The target is the ribonuclease P protein component from a Patescibacteria group bacterium, and the binder is a nanobody.

Target sequence: MLPKENRLRLDKDIKTLFAKGKGVFGVICGIKYRSNHLSVSRFAVVVGIKVSKKAVVRNRLRRQIRAMLRQELEHFRPGYDLMILVRPAAVNQTRDEIQTDLLKNLKKTPVL

Starting binder sequence: QVQLQESGGGLVQAGGSLRLSCAASGTDFEDDFFGWYRQAPGKEREFVAAIIDIDVTFYADSVKGRFTISRDNAKNTVYLQMNSLKPEDTAVYYCAVDVLNRETGEYERYWGQGTQVTVSS

This is the structural model for those sequences.
């Protein structure tokens, strides 16, 4: 589970990220991000119904991706808000395949 | 090439409802990010609502519970259902779409021309 300071959850901040953020295309996980002017980086994980109609599957994916983010937390540069956009392809991928795609795409952002 | 056309604005009494439409062309409608914004006279343009996928929505605090964003993929159209309208909702409402430029890897924003919503007391 991510520490509270690394959770992007305020509606104001999510609205700004959506309105003004940059993107990285991902087949499994896409990313929208921007500078936040804070001493930490914050993450939101978005899993929509197109990924799965089953809430248990969506919650499992959220937990897996948050765990992957926590594992890399000490390597992230501060000062960014990021939205991780989970795509339907994620359902058919192993944990390792999801992690490889996520880290590859995060390295295209300033956070790594 | 990207074109957005808003419609459905008008004059309505406080407590009334309007449904705004945004018809999109020149985009990959299903993969692009859509939002509604508004601008009252003498004020900055402000965020109203956004939709990611068909079920992940975000709203400004001032409209939560009153406004609903949705999309119809068959018609390439995004909607804003506005209920319980107040005089402070008076503004020009703009649709916007963020389209990924695959050459640069960055999103580019396109705006519609706007539709006037006027709520009388």
């Amino acid at each position: 589970m991510l520490p509270k300071e690394n959770r992007l959850r305020l509606d104001k901040d999510i609205k700004t990220l959506f309105a003004k953020g940059k993107g990285v295309f991902g087949v499994i996980c896409g990313i929208k991000y921007r500078s936040n002017h804070l001493s930490v980086s914050r993450f939101a994980v978005v899993v929509g119904i197109k990924v799965s109609k089953k809430a248990v599957v969506r919650n499992r994916l959220r937990r897996q991706i948050r765990a992957m983010l926590r594992q890399e937390l000490e390597h992230f540069r501060p000062g960014y808000d990021l939205m991780i956009l989970v795509r339907p392809a994620a359902v058919n991928q192993t944990r390792d395949e999801i992690q490889t795609d996520l880290l590859k795409n995060l390295k295209k952002t300033p956070v790594l | 090439q990207v074109q957005l056309q808003e419609s459905g604005g008008g004059l309505v009494q406080a407590g009334g409802s309007l449904r705004l439409s945004c018809a999109a062309s020149g985009t990959d409608f299903e993969d692009d990010f859509f939002g509604w914004y508004r601008q009252a006279p003498g004020k900055e343009r402000e965020f109203v609502a956004a939709i990611i996928d068909i079920d992940v929505t975000f709203y400004a605090d001032s409209v939560k519970g009153r406004f609903t964003i949705s999309r119809d993929n068959a018609k390439n159209t995004v909607y804003l259902q506005m209920n319980s309208l107040k005089p402070e909702d008076t503004a020009v409402y703009y649709c916007a779409v963020d389209v990924l430029n695959r050459e640069t890897g960055e999103y580019e924003r396109y705006w519609g021309q706007g539709t006037q919503v006027t709520v009388s007391s």

Residues are numbered sequentially along each chain as shown. Every structure here is a model, and every change in binding is a computed estimate that nobody has measured.

## Mutant 1: L100K

The starting design is the first reference. L100 sits in the binder's CDR3 and rests against the target's F25, on a strand. This swap replaces a greasy side chain with a long, charged one.

By the model's reckoning, the L100K variant is about as good a binder as the reference, which stays as it is. K100 still lies against F25. The likely reason is that lysine's long carbon chain can cover the ring much as leucine does, so the added charge brings no clear gain or cost.

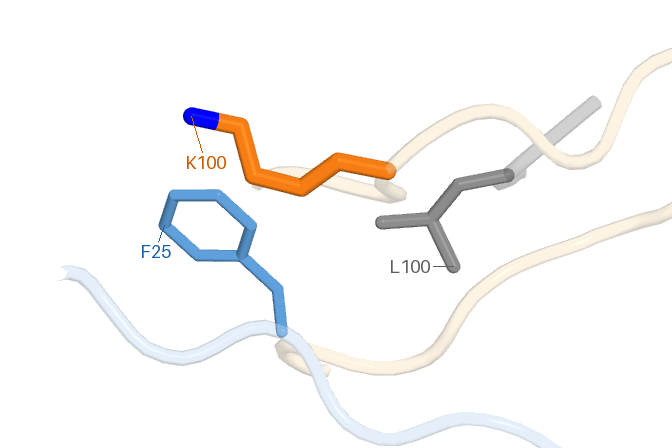
Close-up of L100K, with the old side chain in gray, the new one in orange and the target's F25 in blue. Dashes in these pictures mark polar contacts in a single prediction; some don't hold up in repeat predictions, and the text doesn't count them.

## Mutant 2: F33I/R109K

F33, in CDR1, sits against the target's L85. R109, late in CDR3, uses its side chain to hydrogen-bond to the backbone of the target's A19. One swap trades an aromatic ring for a smaller greasy group; the other keeps the positive charge.

F33I/R109K leaves the binder stronger, the model predicts, and this mutant becomes the reference. I33 now meets F18 on the target's helix, K109 hydrogen-bonds to the backbone of F18, and the binder's F58 gains contact with L10. Isoleucine probably suits the greasy surface of F18, but the swaps came together and their shares can't be separated.

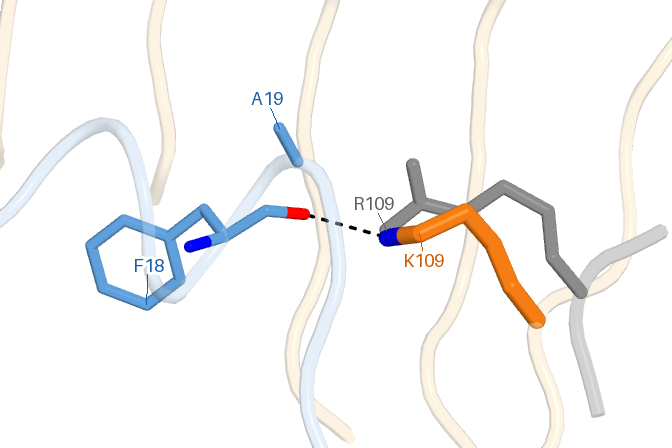
Close-up of R109K beside the target's F18 and A19.

## Mutant 3: L100M

Position 100 comes up again, now in the new reference. L100 still touches only F25, and methionine is a longer, unbranched, equally uncharged replacement.

L100M strengthens predicted binding to the target, and by a large margin, so it is carried forward as the reference. M100 keeps F25 and also reaches R87, in a target loop. Nearby, I33 gains L85, while Y107 gains V24 and a backbone-to-backbone hydrogen bond with G23. Methionine's length and flexibility probably let it cover both F25 and the carbon chain of R87.

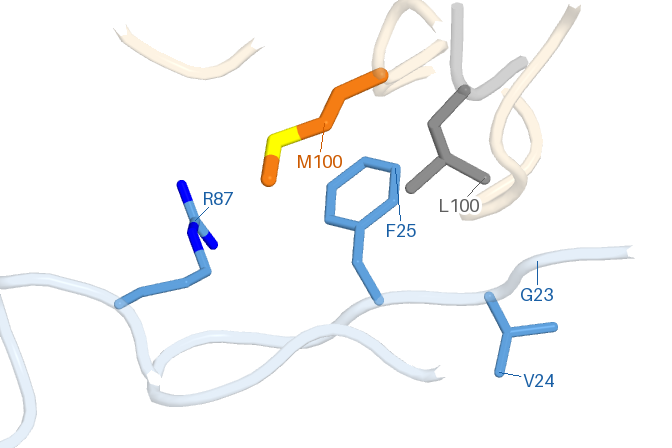
Close-up of L100M near the target's G23, V24, F25 and R87.

## Mutant 4: D98Y

D98, at the start of CDR3, forms a salt bridge with the target's K32. The swap puts a large, neutral aromatic in its place.

The predicted effect of D98Y on binding, judged against the reference, is a large reduction, and the reference stays. Y98 is hardly idle: it lies against F18 and A19 and hydrogen-bonds to their backbone. But the salt bridge is gone, I33 loses L85, and Y37 loses its contacts with F18 and A19. The new contacts probably don't repay the lost charge pairing and the disturbed neighbors.

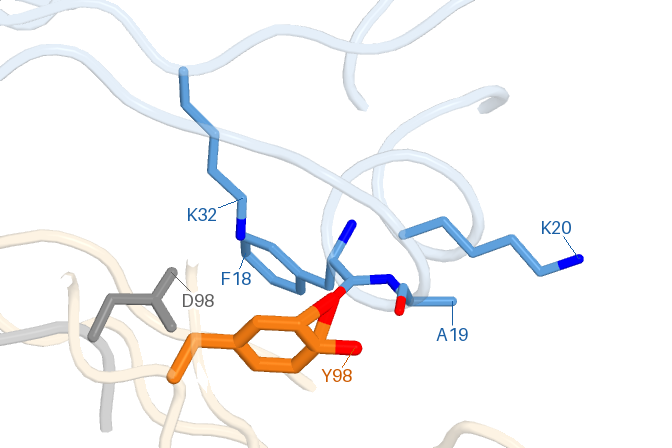
Close-up of D98Y near the target's F18, A19 and K32.

## Mutant 5: F58S

F58, in CDR2, fills a greasy patch made by the target's L10, I14 and F18. Serine is small and polar.

By the model's reckoning, the F58S variant is a far weaker binder than the reference, so it is dropped. S58 hydrogen-bonds to the backbone of L10 and D11 and still touches I14, but it no longer meets F18. The whole binder shifts in the model, and I33 loses L85. A small polar group probably can't fill the space that the phenylalanine ring occupies.

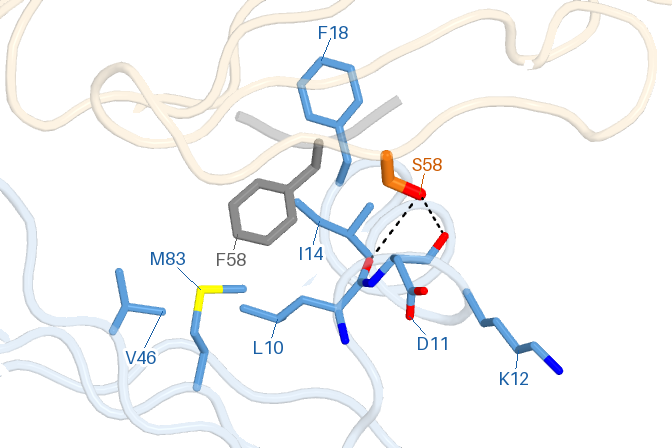
Close-up of F58S near the target's L10, D11, I14 and F18.

## Mutant 6: I33F/D55K

I33 touches F18, K32 and L85. D55, in CDR2, lies against G48 and I49 and hydrogen-bonds through its side chain to the backbone of I49. One swap restores the original phenylalanine; the other reverses a charge.

I33F/D55K leaves the binder much weaker, according to the prediction, and the reference is kept. The model doesn't settle on a reliable arrangement for this mutant, so there are no new contacts to read. A lysine at 55 would sit near the target's K50, where repulsion is plausible, but the pair can't be untangled.

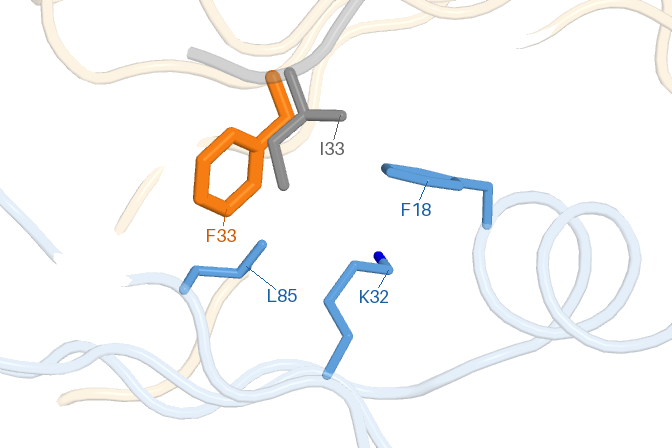
Close-up of I33F near the target's F18, K32 and L85.

## Mutant 7: M100L/Y107E

M100 touches F25 and R87. Y107, also in CDR3, lies along the strand residues G23, V24 and F25, and its backbone pairs with that of G23. The swaps restore leucine at 100 and put an acid at 107.

M100L/Y107E weakens predicted binding to the target by a large margin, and the reference holds. L100 keeps only F25. E107 makes a salt bridge with K32 but loses V24, F25 and the backbone pairing. Since L100M alone gave a large gain, undoing it probably accounts for much of the loss; what E107 adds to that is unclear.

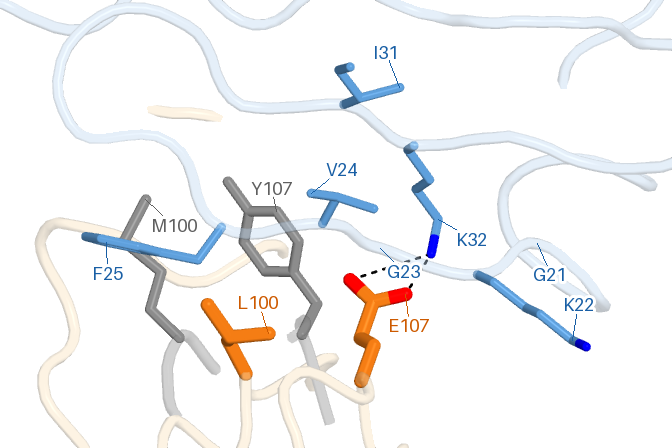
Close-up of Y107E and M100L near the target's G23, V24, F25 and K32.

## Mutant 8: D55N/N101D

D55 holds G48 and I49 as before. N101, in CDR3, makes only marginal contact with F25. The swaps remove a negative charge at 55 and add one at 101.

The effect of D55N/N101D on binding, judged against the reference, is predicted to be a large reduction, so neither swap is kept. N55 retains the hydrogen bond to the backbone of I49 but loses G48, and D101 finds no lasting partner on the target. I33 loses L85, M100 loses R87, and Y107 loses its backbone pairing with G23. Less negative charge near K50 may contribute, though the swaps aren't separated.

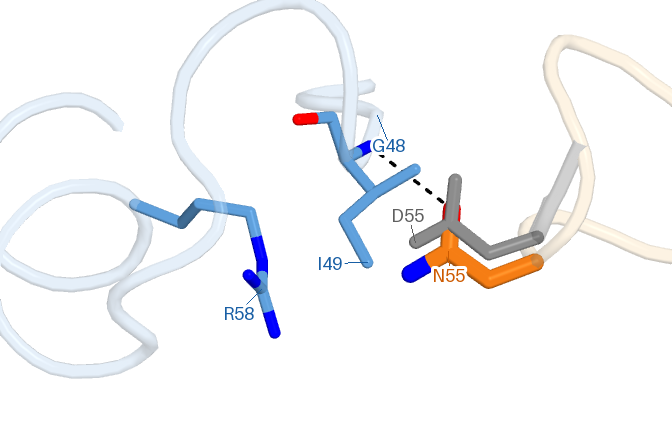
Close-up of D55N near the target's G48 and I49.

## Mutant 9: F58L/M100Q

F58 sits among L10, I14 and F18, and M100 covers F25 and R87. Leucine keeps position 58 greasy without the ring; glutamine keeps position 100 fairly long but makes it polar.

By the model's reckoning, the F58L/M100Q variant is a far weaker binder than the reference, which stays in place. No dependable placement emerges for either new side chain, so the contacts can't say which swap matters more. Both give up something that suits a greasy surface: an aromatic ring at 58 and a nonpolar chain at 100.

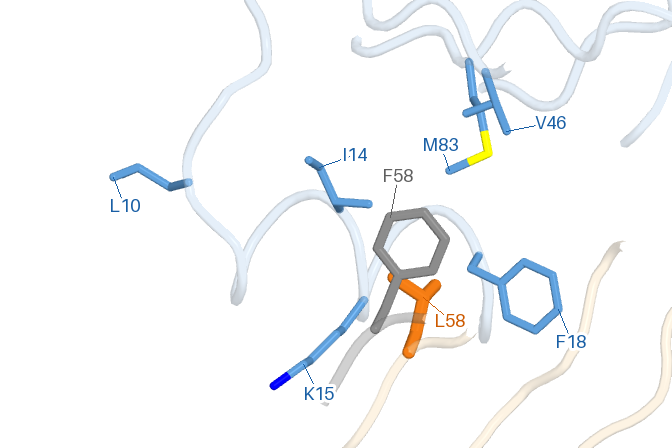
Close-up of F58L near the target's L10, I14 and F18.

## Mutant 10: D31E/N101F

D31, in CDR1, forms a salt bridge with the target's K50, and N101 grazes F25. Glutamate keeps the charge on a longer chain, while phenylalanine adds a greasy ring at 101.

D31E/N101F leaves the binder weaker, the model predicts, and the reference remains. E31 switches its salt bridge from K50 to R87 and also lies against R87 and P88. F101 finds no stable place on the target, and Y107 trades F25 for L85. The longer acid probably overreaches K50, but the loss can't be pinned on either swap.

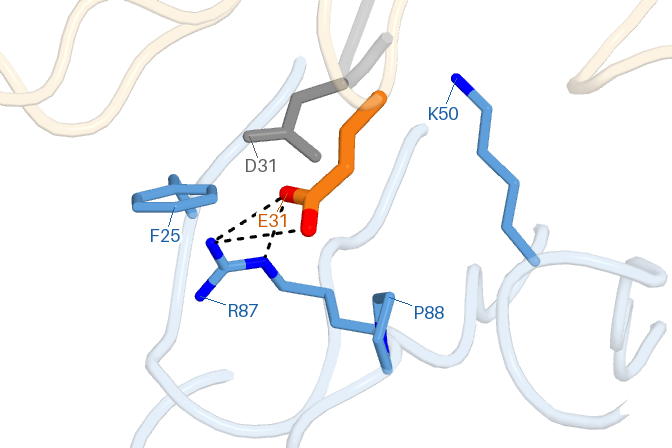
Close-up of D31E near the target's K50, R87 and P88.

## Mutant 11: Y107V

Y107 lies along G23, V24 and F25 and pairs with the backbone of G23. Here it changes alone, to a smaller side chain with no ring.

Y107V weakens predicted binding to the target, with a large drop, and isn't carried forward. V107 touches only G23, and the backbone pairing is lost. I33 loses L85, I52 loses M83 and M100 loses R87, while D31 gains contact with R87. Valine is probably too small to cover the strand as tyrosine does.

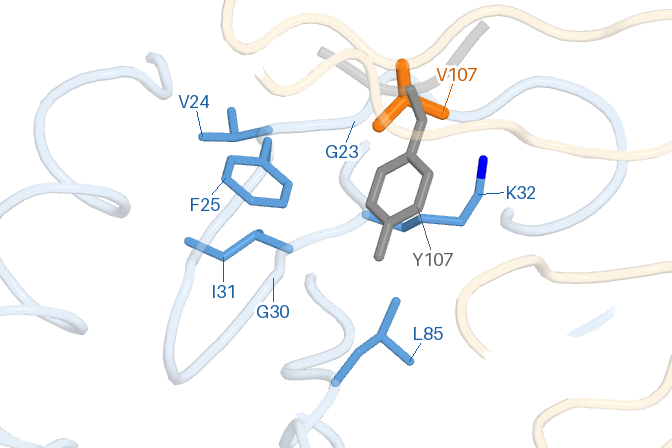
Close-up of Y107V near the target's G23, V24 and F25.

## Mutant 12: D31S/D55G

D31 pairs with K50, and D55 holds G48 and I49. Both acids are replaced by small, uncharged residues.

The predicted effect of D31S/D55G on binding, judged against the reference, is a large reduction, and the reference is unchanged. S31 hydrogen-bonds to R87, but G55 has no steady contact. E30 loses its backbone hydrogen bond to K50, I52 loses M83 and I54 loses I49. Removing two negative charges close to K50 is a likely cause, with the split between them unknown.

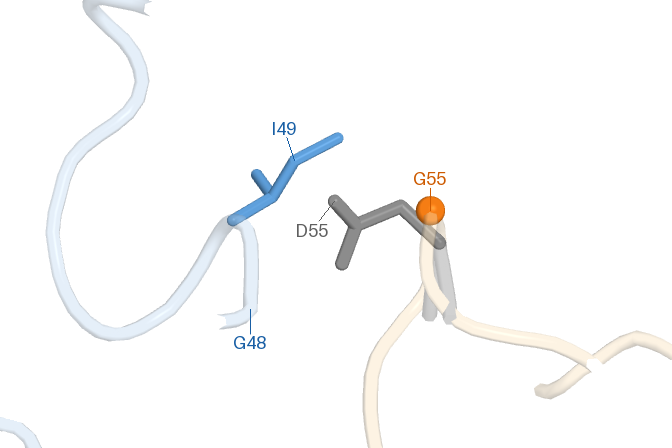
Close-up of D55G near the target's G48 and I49.

## Mutant 13: E30R/D31N

E30 and D31 sit side by side in CDR1, and both form salt bridges with K50; the backbone of E30 also hydrogen-bonds to it. The swaps turn one acid into a base and neutralize the other.

By the model's reckoning, the E30R/D31N variant is a far weaker binder than the reference, and it goes no further. R30 only grazes R87, while N31 hydrogen-bonds to that same residue. I33 loses L85, I52 loses M83 and D53 loses G48. Placing positive charge near K50 and R87 probably causes repulsion where there was attraction.

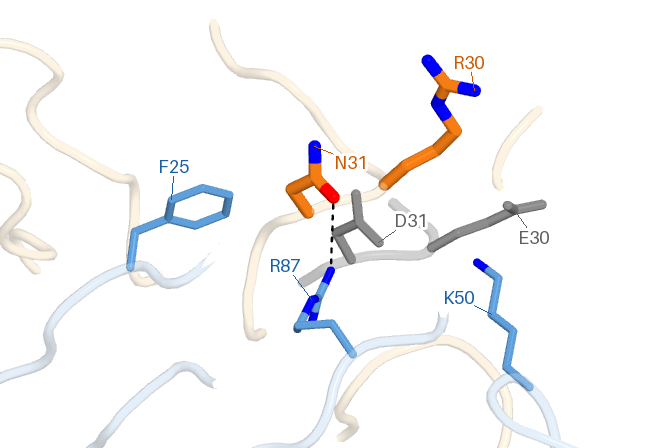
Close-up of D31N and E30R near the target's K50 and R87.

## Mutant 14: I54V/R102E

I54, in CDR2, rests on I49. R102, in CDR3, lies against F25 despite sitting near the like-charged R87. The swaps trim one greasy side chain and reverse a charge.

I54V/R102E leaves the binder much weaker, by the model's estimate, so the reference stands. V54 keeps only a trace of contact with I49, and E102 has no lasting contact at all. On charge alone E102 ought to suit R87, yet the modelled side chain doesn't engage it. Lost greasy contact on both sides is the likelier reason, shared in unknown proportion.

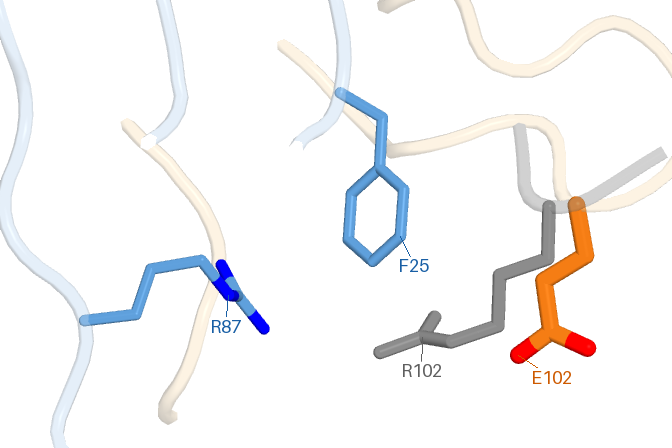
Close-up of R102E near the target's F25 and R87.

## Mutant 15: M100Y

M100, which spans F25 and R87, becomes a bulky aromatic, with nothing else altered.

M100Y weakens predicted binding to the target by a large margin, and methionine stays in the reference. Y100 still lies against F25 but loses R87, to which Y107 now hydrogen-bonds. I33 loses L85, I52 loses M83 and R102 loses F25. The stiff ring probably can't follow the surface as methionine's flexible chain does.

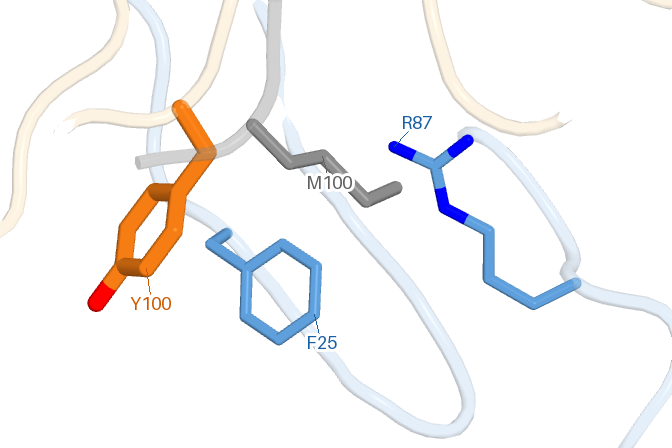
Close-up of M100Y near the target's F25 and R87.

## Mutant 16: E106V/K109R

E106, in CDR3, only skims G23, V24 and F25. K109 hydrogen-bonds through its side chain to the backbone of F18, close to the like-charged K32. The swaps make 106 greasy and return 109 to its original arginine.

The effect of E106V/K109R on binding, judged against the reference, is a predicted reduction, and neither swap is adopted. R109 keeps the same contacts as K109, and V106 still skims G23. Elsewhere E30 loses its backbone hydrogen bond to K50, and I33 loses F18 and K32, though Y37 gains F18 and F58 gains M83. The contacts at the two swapped positions don't explain the loss.

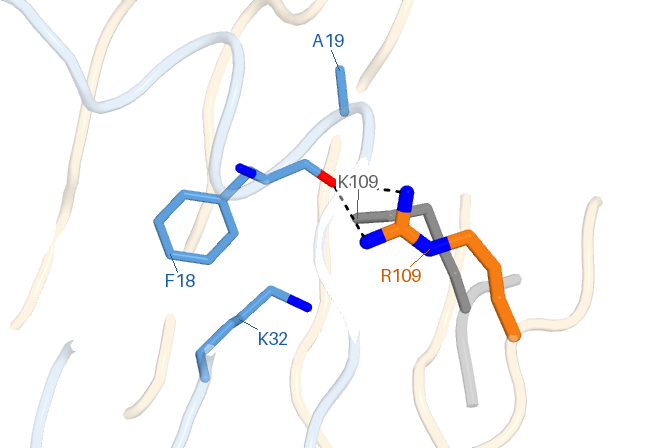
Close-up of K109R near the target's F18, A19 and K32.

## Mutant 17: D98W

D98, with its salt bridge to K32, is swapped for the largest aromatic.

By the model's reckoning, the D98W variant is a far weaker binder than the reference, which is kept. W98 lies against F18 and hydrogen-bonds to its backbone, but K32 loses its partner. I33 loses L85, Y37 loses A19 and F47 loses F18. As with D98Y, contact with F18 probably doesn't make up for the missing negative charge.

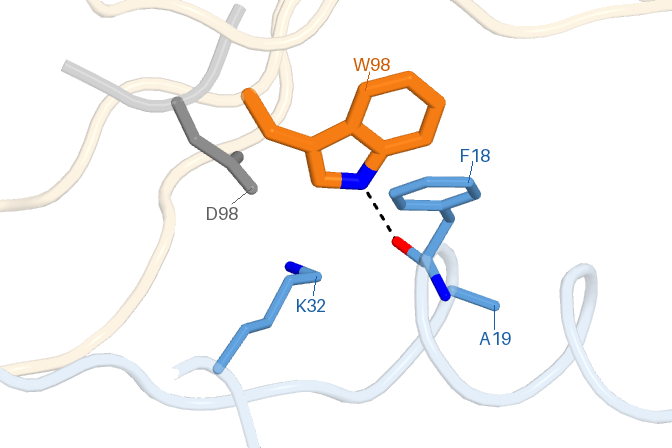
Close-up of D98W near the target's F18, A19 and K32.

## The best design

The best design overall is mutant 3, which carries F33I, R109K and L100M. It is predicted to bind far more strongly than the starting design, though the model is only moderately confident in its interface.

Final binder sequence: QVQLQESGGGLVQAGGSLRLSCAASGTDFEDDIFGWYRQAPGKEREFVAAIIDIDVTFYADSVKGRFTISRDNAKNTVYLQMNSLKPEDTAVYYCAVDVMNRETGEYEKYWGQGTQVTVSS

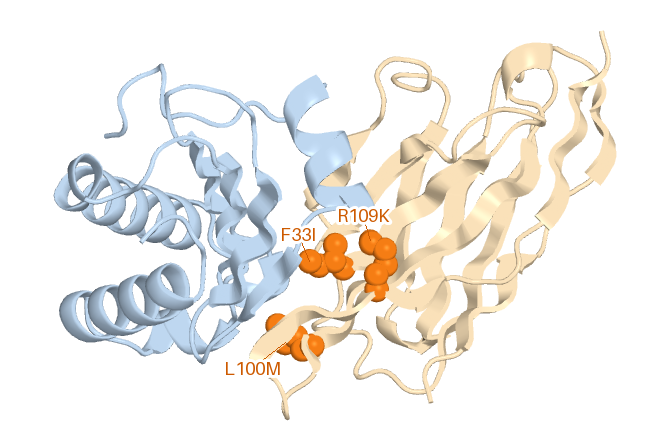
The whole final complex, with the target in pale blue, the binder in pale orange and the side chains that differ from the start as orange spheres.

## What this target wants from a binder

The clearest lessons come from single swaps. At 100, the predictions favor methionine, the only residue seen to reach both F25 and R87; leucine and lysine do less, and tyrosine is much worse. At 98, they favor an acid facing K32, since neither large aromatic makes up for it. At 58, they favor a large greasy side chain among L10, I14 and F18; serine fails there, while leucine was tried only alongside another swap. At 107, tyrosine covers the G23–F25 strand better than valine.

Other lessons are less certain because the swaps came in pairs. Acids at 30, 31 and 55 look well placed around K50 and the nearby backbone, and every mutant that alters them is predicted to be weaker. Isoleucine at 33 and lysine at 109 arrive together in a better design, so their separate worth is open.

The predictions advise against adding positive charge near K50 and R87, shrinking the side chains that cover the greasy patches, or giving up the salt bridge to K32 for more aromatic contact. They also show that a new hydrogen bond or salt bridge is no guarantee of a gain when neighboring contacts are lost.